# Reading a nanobody interface with a DUF6894 protein

The target, a DUF6894 domain-containing protein from Methylobacterium: MTRYFFNVYDGVSPIDTDGTELSDGQQARREAIRMAGLILMNEGDRLQAGRGWRLEVTDDTGLVLFQLDVQFTEMPGIVTLASDRARAASPRR

The starting nanobody: EVQLVESGGGLVQPGGSLRLSCTASGMQTGYKIYGWYRQAPGNQRELAATISQFGFTEYADSVKGRFTISRDKNTVYLQMNSLKPEDTAVYYCHLYLYPPGAGAHDYWGQGTQVTVSS

In silico complex, binder last:
Amino acid sequence: MTRYFFNVYDGVSPIDTDGTELSDGQQARREAIRMAGLILMNEGDRLQAGRGWRLEVTDDTGLVLFQLDVQFTEMPGIVTLASDRARAASPRR
Amino acid sequence: EVQLVESGGGLVQPGGSLRLSCTASGMQTGYKIYGWYRQAPGNQRELAATISQFGFTEYADSVKGRFTISRDKNTVYLQMNSLKPEDTAVYYCHLYLYPPGAGAHDYWGQGTQVTVSS
């Protein structure tokens, strides 16, 4: 059993100080993929148009083993700008 | 077995502040979402605030700007400012837990009473 740390990088998220005990790096890879899905399912508003996040996995020495990059891109001309105050107001990016 | 113990409830005047705490014990590894729910007499239990393991927060519209959820390891806090009589309720700590390779589990605390009255 080794403790792995799952860090979400979106410019504002805190570092994982808890860690997760898993049997090996293969289980850590499977859990990272599963966690990314859970973040998408449960934290959907975290993923803003034109802004992605990264799930980075380290071992207990801080060595980065792998990462998953998630992006959501709004295609230009699809979003109707009903209000200029809306955060999704710049679809031409 | 996961157990949630709340503290910090009490009687406070309108405009006052309280800080609720919830400590989780018997924790398993996995993806976690912590929350505070509240139930006034005669009403359904409703969400007040949640915070994910990765710091993503959500608030009910009725508490936005007045309540702040935060977490330090297995302890979650609810800072309640500018309290109003309509905030009077039993507040329940909640944990939504996904152990590795498993579906979600829900855990609830016993609740702590918050009363806002002159």
């Amino acid at each position: 059993m080794t403790r792995y740390f799952f860090n979400v990088y979106d410019g504002v998220s805190p570092i994982d100080t808890d860690g997760t005990e898993l049997s090996d790096g293969q289980q850590a890879r499977r859990e990272a993929i599963r966690m990314a899905g859970l973040i998408l399912m449960n934290e959907g508003d975290r993923l803003q148009a034109g802004r992605g996040w990264r799930l980075e996995v380290t071992d207990d020495t801080g060595l980065v083993l792998f990462q998953l990059d998630v992006q959501f891109t709004e295609m230009p001309g699809i979003v109707t700008l009903a209000s200029d105050r809306a955060r999704a107001a710049s679809p031409r990016r | 077995e996961v157990q949630l113990v709340e503290s910090g409830g009490g009687l406070v005047q309108p405009g006052g502040s309280l800080r609720l705490s919830c400590t989780a014990s018997g924790m398993q590894t996995g993806y976690k979402i912590y929350g505070w729910y509240r139930q006034a007499p005669g009403n359904q239990r409703e969400l007040a605030a949640t915070i994910s393991q990765f710091g993503f927060t959500e608030y009910a519209d009725s508490v936005k700007g007045r309540f702040t959820i935060s977490r330090d390891k297995n302890t979650v806090y609810l800072q309640m400012n500018s309290l109003k009589p309509e905030d009077t309720a039993v507040y329940y700590c909640h944990l939504y837990l996904y152990p590795p390779g498993a579906g979600a589990h829900d855990y609830w605390g016993q609740g702590t009473q918050v009363t806002v009255s002159s």

The site centres on a helical face of the target, where exposed L38 and I39 lie among charged E31, R34, E43 and R46, with strand residues F6, T20 and L22 nearby. All three of the nanobody's binding loops, CDR1 to CDR3, reach it.

Every structure and binding verdict here comes from computation, not experiment. Each step makes substitutions in the template, the best binder so far. Numbering is sequential along each chain, not by an antibody scheme.

## The loops along the helical face

Q: Is Y98K/P100H/G101L predicted to bind worse than the template?

A: Yes, worse. In CDR3, Y98 rests on target L38, and P100 on target L22 and E31. The variant has no reliable pose, perhaps because charged and polar groups suit those leucines poorly.

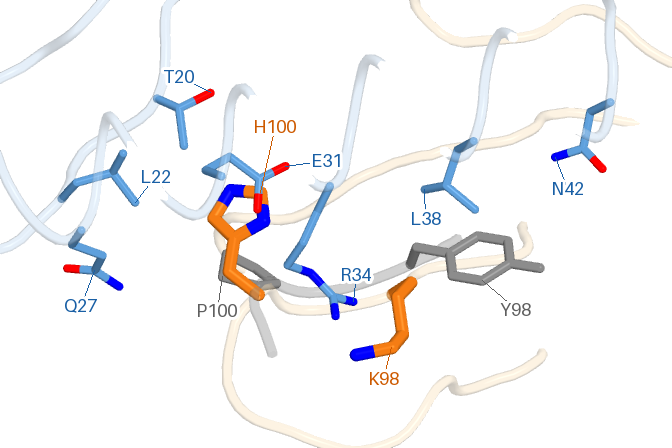
Binder P100H and Y98K near target L22, E31 and L38, with old side chains gray, new ones orange and target residues blue. Dashes in these pictures mark polar contacts in a single prediction; only those that persist from model to model count as bonds in the text.

Q: Does G30V/I33P/F56Y gain or lose predicted affinity?

A: It loses affinity and cannot be placed confidently. In CDR1, G30 grazes target M35 and I33 meets target N42. Replacing glycine and adding proline both restrict the backbone, which may distort this loop.

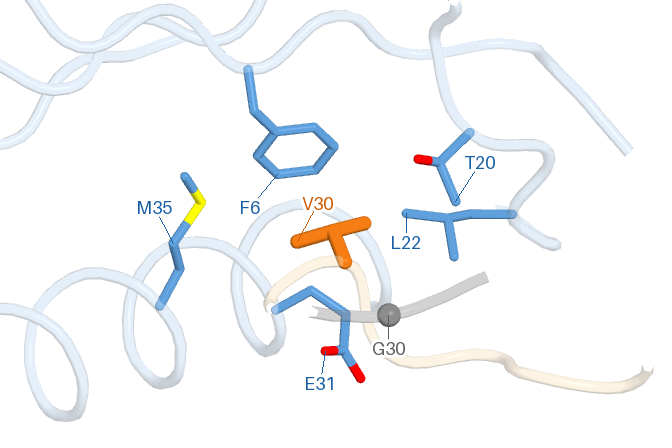
Binder G30V near target F6, T20 and M35.

Q: Does G30E/Y96L/Y98T strengthen or weaken the modelled complex?

A: It weakens it, leaving the pose uncertain. Binder Y96 has no steady contact to lose, but threonine at 98 may be too short to cover target L38.

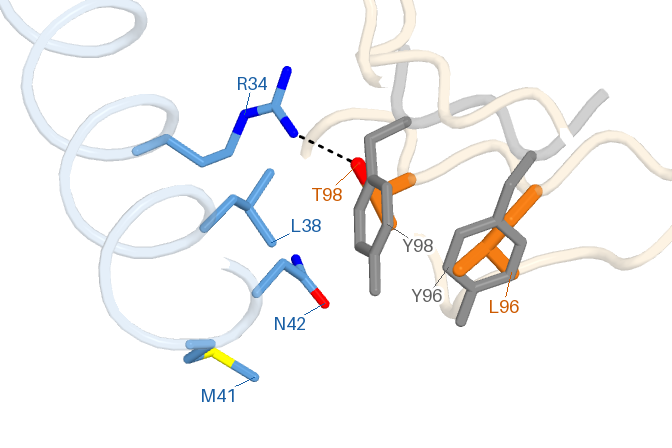
Binder Y98T and Y96L near target R34, L38 and N42.

Q: Is S52Y/P100I/A102G likely to make the binder stickier?

A: No, predicted binding is about the same, and the template stays. I100 adds contact with target F6 and T20, while G102 keeps the backbone hydrogen bond to target R34. In CDR2, Y52 lies against target N42 and E43 but loses serine's hydrogen bond. Gains and losses may cancel.

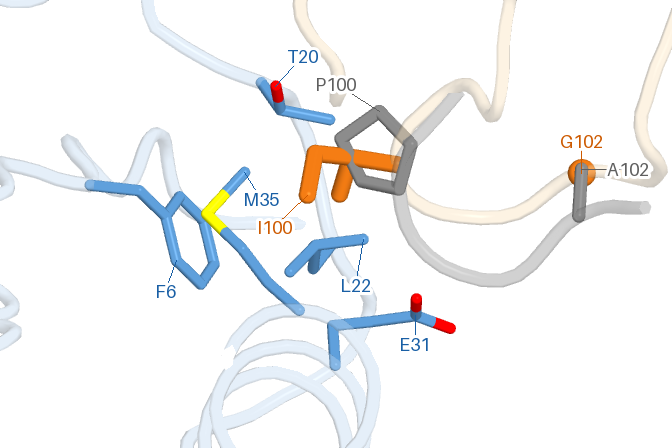
Binder P100I and A102G near target F6, T20 and L22, with the old binder overlaid on the new pose.

Q: My colleague expects F56S/Y98F/A102Y to bind more poorly. Do the predictions agree?

A: No, it is predicted to bind far more strongly and becomes the template. The pose shifts, and F98 spreads over target R34, M35 and L38, a largely nonpolar surface that plausibly suits a ring without a hydroxyl. S56 trades packing for hydrogen bonds to target E43 and the N42 backbone. Position 102 loses its bond to target R34, while CDR1 gains bonds to target D18 and T20. No single substitution can claim the gain.

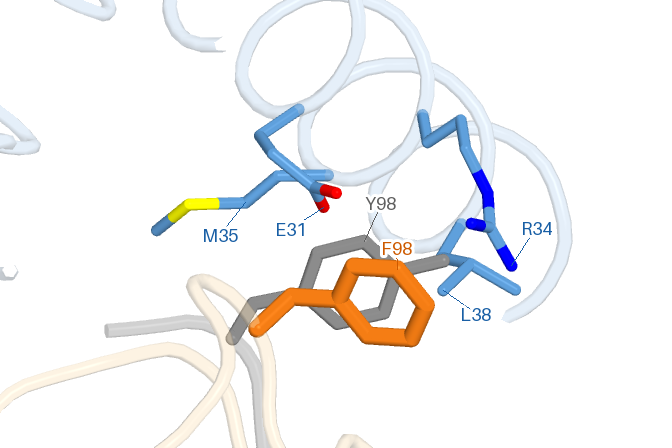
Binder Y98F near target R34, M35 and L38, with the old binder overlaid on the new pose.

Q: How does G30H/S56G/P100I affect predicted recognition of the target?

A: Recognition suffers badly, and no dependable pose emerges. Glycine removes the S56 hydroxyl, and histidine may crowd target M35. Since P100I also appears in a neutral step, it may not be the main cause.

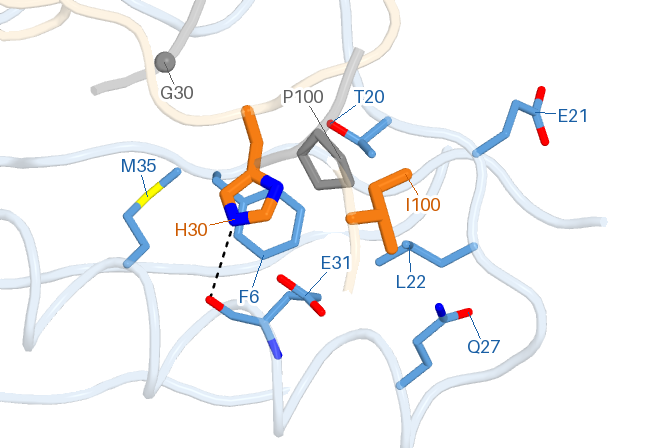
Binder P100I and G30H near target T20, L22 and M35.

## The aromatic contacts and their neighbours

Q: Is Y31I/I33M/F54N predicted to bind worse than the template?

A: Yes, far worse, with no trustworthy placement. Binder Y31 covers target M35, L38 and I39 and hydrogen-bonds to E43, a bond isoleucine cannot make. Asparagine also removes the CDR2 ring lying against target V12, E43 and R46.

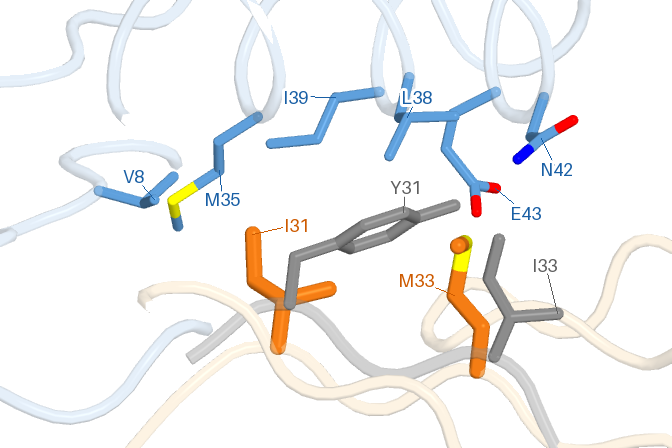
Binder Y31I and I33M near target L38, I39 and E43, overlaid on the template's pose.

Q: Does Q28N/F98M gain or lose predicted affinity?

A: It loses a great deal, and its pose is unresolved. Asparagine may fall short of Q28's hydrogen bond to target T20. Methionine stays hydrophobic but lacks the flat face F98 presents to the helix.

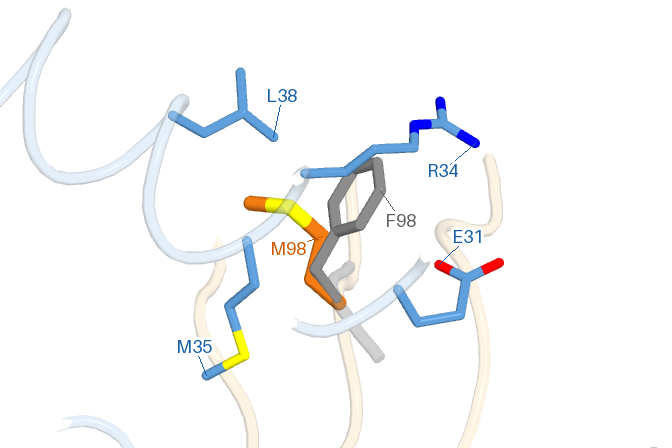
Binder F98M near target R34, M35 and L38, overlaid on the template's pose.

Q: Does Y31K/I33H/G55Y strengthen or weaken the modelled complex?

A: It weakens it greatly, and no clear pose is found. Lysine could pair with target E43 but probably covers L38 and I39 less well than tyrosine. Binder I33 and G55 have little contact to lose.

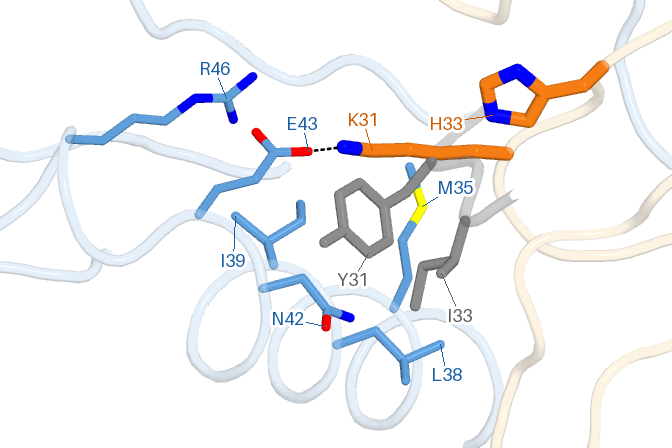
Binder Y31K and I33H near target L38, N42 and E43.

Q: Is Y31M/P100N/H105W likely to make the binder stickier?

A: No, it is predicted to be much less sticky, with an uncertain pose. The binder gives up Y31's hydroxyl, the proline against target L22 and the histidine that hydrogen-bonds to target E31. Any of these could matter.

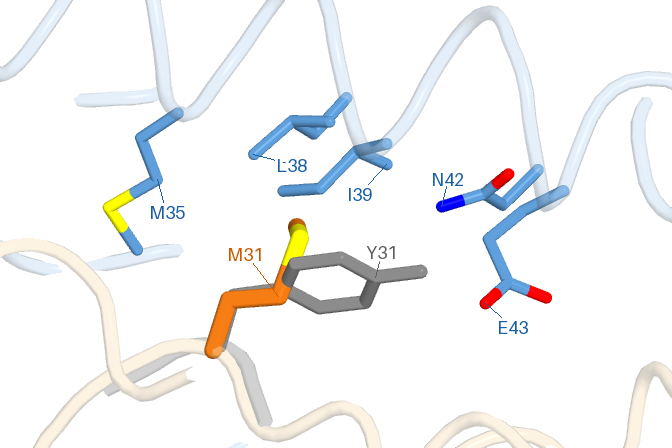
Binder Y31M near target L38, I39 and E43, overlaid on the template's pose.

Q: My colleague expects T29H/Y31L/F98M to bind more poorly. Is that the prediction?

A: Yes, far more poorly, and the binder cannot be placed reliably. Both rings over target M35 and L38 disappear, along with the threonine that hydrogen-bonds to target D18. Hydrophobicity alone seems an inadequate replacement for their shape and polar groups.

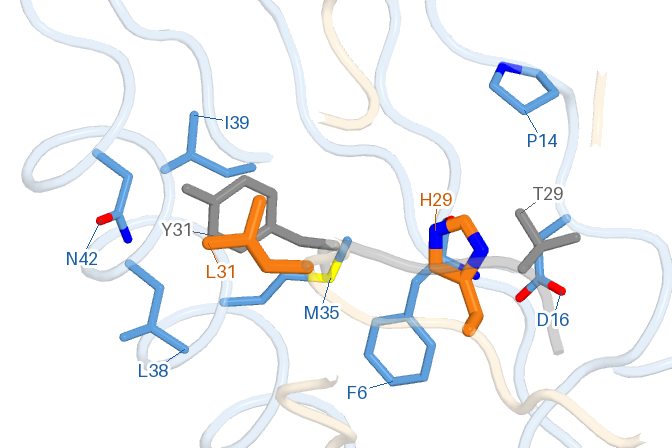
Binder Y31L and T29H near target D16, M35 and L38.

## Around the target's acidic residues

Q: How does S52R/E58R affect predicted recognition?

A: Recognition suffers severely, with no convincing pose. Arginine might seem a good partner for target E43, but it may not fit where the small S52 makes its hydrogen bond. Binder E58 has no steady contact, so its role is unclear.

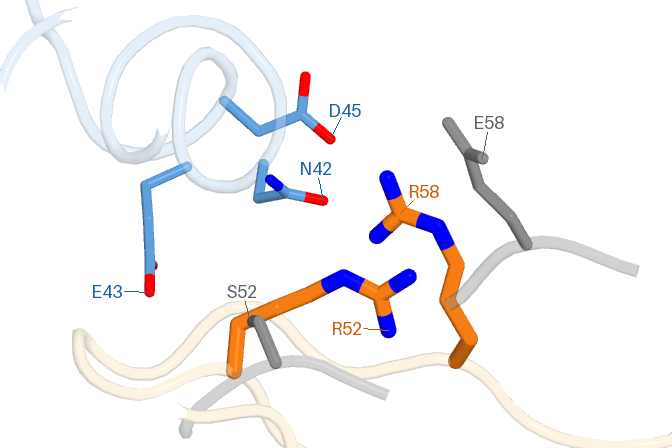
Binder S52R and E58R near target N42, E43 and D45.

Q: Is G30Y/Y31N predicted to bind worse than the template?

A: Yes, far worse, and the pose is undetermined. A tyrosine one position earlier does not appear to replace Y31. It may crowd target M35, while asparagine offers little to target L38 and I39.

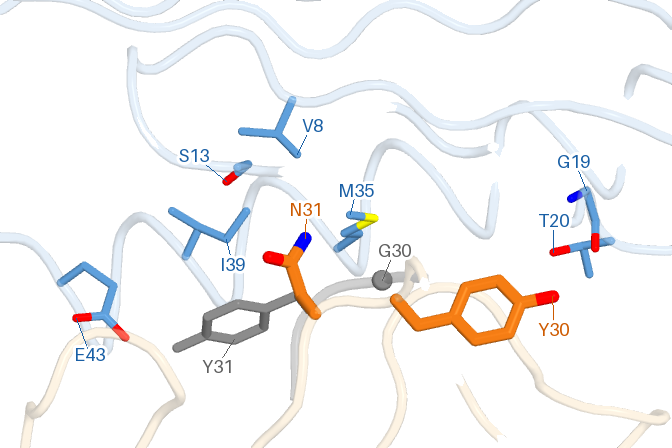
Binder Y31N and G30Y near target M35, I39 and E43, overlaid on the template's pose.

Q: Does S52T/F54M/Y96I gain or lose predicted affinity?

A: It gains affinity and becomes the template. T52 keeps the hydrogen bond to target E43 and adds packing. M54 still meets target E43 and R46, now also bonding through its backbone, and reaches target D10, I39 and W53, perhaps thanks to its flexibility. I96 makes no steady contact. The pose shifts and CDR1 changes partners too, so the credit cannot be divided.

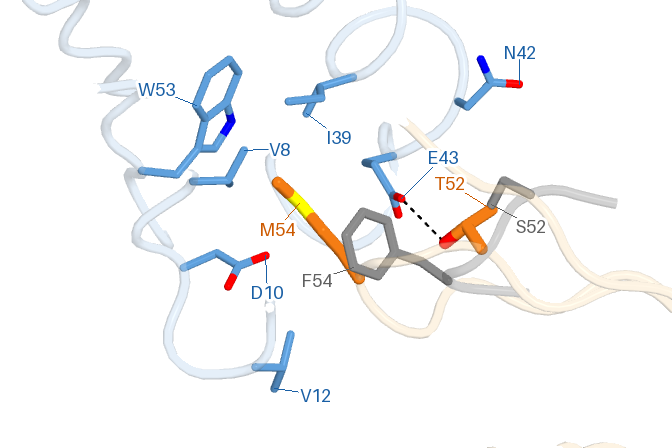
Binder F54M and S52T near target I39, E43 and W53.

## CDR1 and CDR3 beside the loop and strands

Q: Does M27I/Q28L/T29L strengthen or weaken the modelled complex?

A: It weakens it sharply. T29 hydrogen-bonds to target D16 and the G19 backbone, whereas L29 merely leans on target T20. Binder positions 27 and 28 lose their faint contact with target D18. This acidic loop probably needs a polar partner.

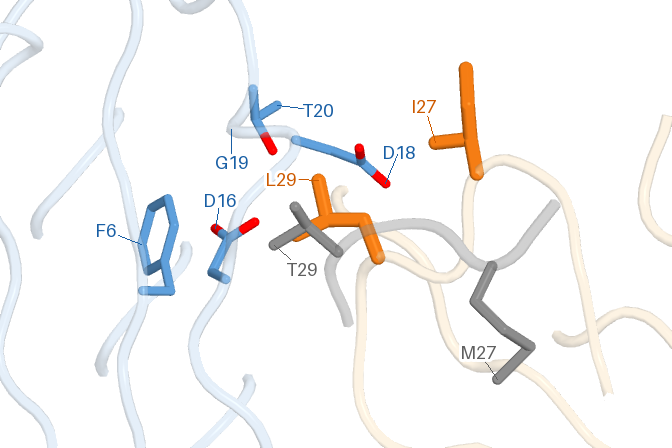
Binder T29L and M27I near target D16, D18 and T20.

Q: Is Q28R/P99R likely to make the binder stickier?

A: Yes, it is predicted to be much stickier and becomes the template. The arginines' own contacts do not explain this: R28 only brushes target D18, and R99 brushes target G19 while losing proline's backbone bond to target R34. The pose shifts, and T29 gains packing and hydrogen bonds with target D18. Attraction to the acidic loop may contribute.

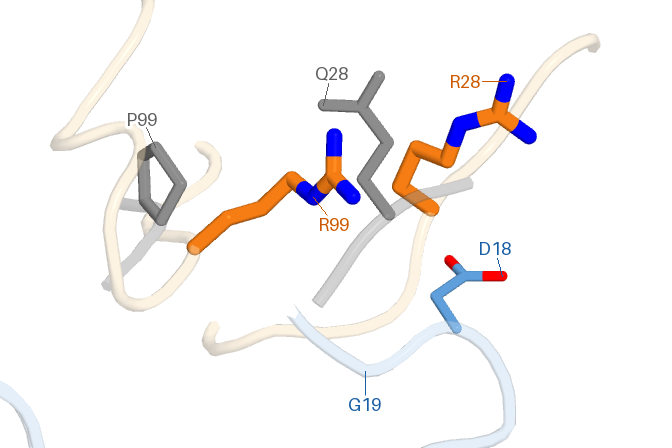
Binder P99R and Q28R near target D18 and G19.

Q: My colleague expects G30P/F98H/P100I to bind more poorly. Do the predictions agree?

A: Yes, far more poorly. P30 and I100 touch more of the target, but H98 keeps only target L38, losing R34 and M35. Position 100 loses its backbone bond to target T20, and T29 loses bonds to target D16 and D18. The extra packing apparently fails to compensate.

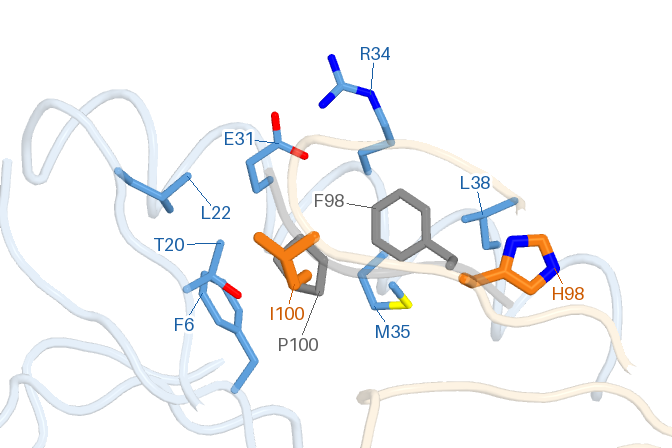
Binder P100I and F98H near target T20, M35 and L38.

## What the target asks of a binder

The best design carries Q28R/S52T/F54M/F56S/Y96I/Y98F/P99R/A102Y. It has a confidently modelled interface and is predicted to bind far better than the start.

Its sequence: EVQLVESGGGLVQPGGSLRLSCTASGMRTGYKIYGWYRQAPGNQRELAATITQMGSTEYADSVKGRFTISRDKNTVYLQMNSLKPEDTAVYYCHLILFRPGYGAHDYWGQGTQVTVSS

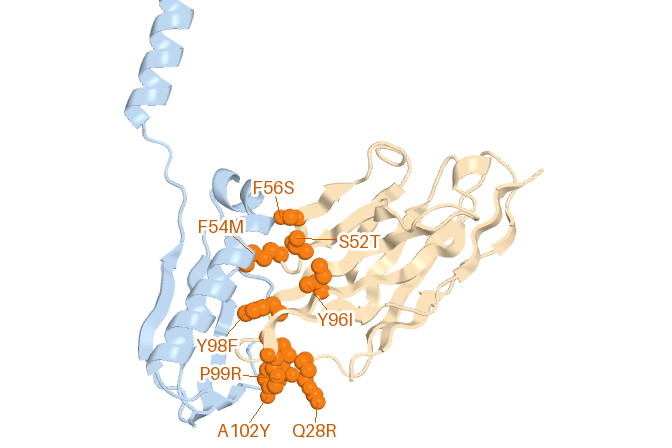
The final complex, with the target pale blue, the binder pale orange and side chains that differ from the start as orange spheres.

The predictions favor two binder rings on the helical face: F98 over target R34, M35 and L38, and Y31 over target L38 and I39, with a hydrogen bond to E43. Small hydroxyl side chains suit the acidic residues, with T52 and S56 at target E43 and T29 at target D16 and D18. Flexible M54 reaches target I39 and W53, while P100 rests on target F6 and M35. The arginines at binder positions 28 and 99 are favored as a pair.

The predictions argue against replacing Y31 or F98, putting leucine at 29, or enlarging G30. Every step changes several residues, so these preferences remain inferences.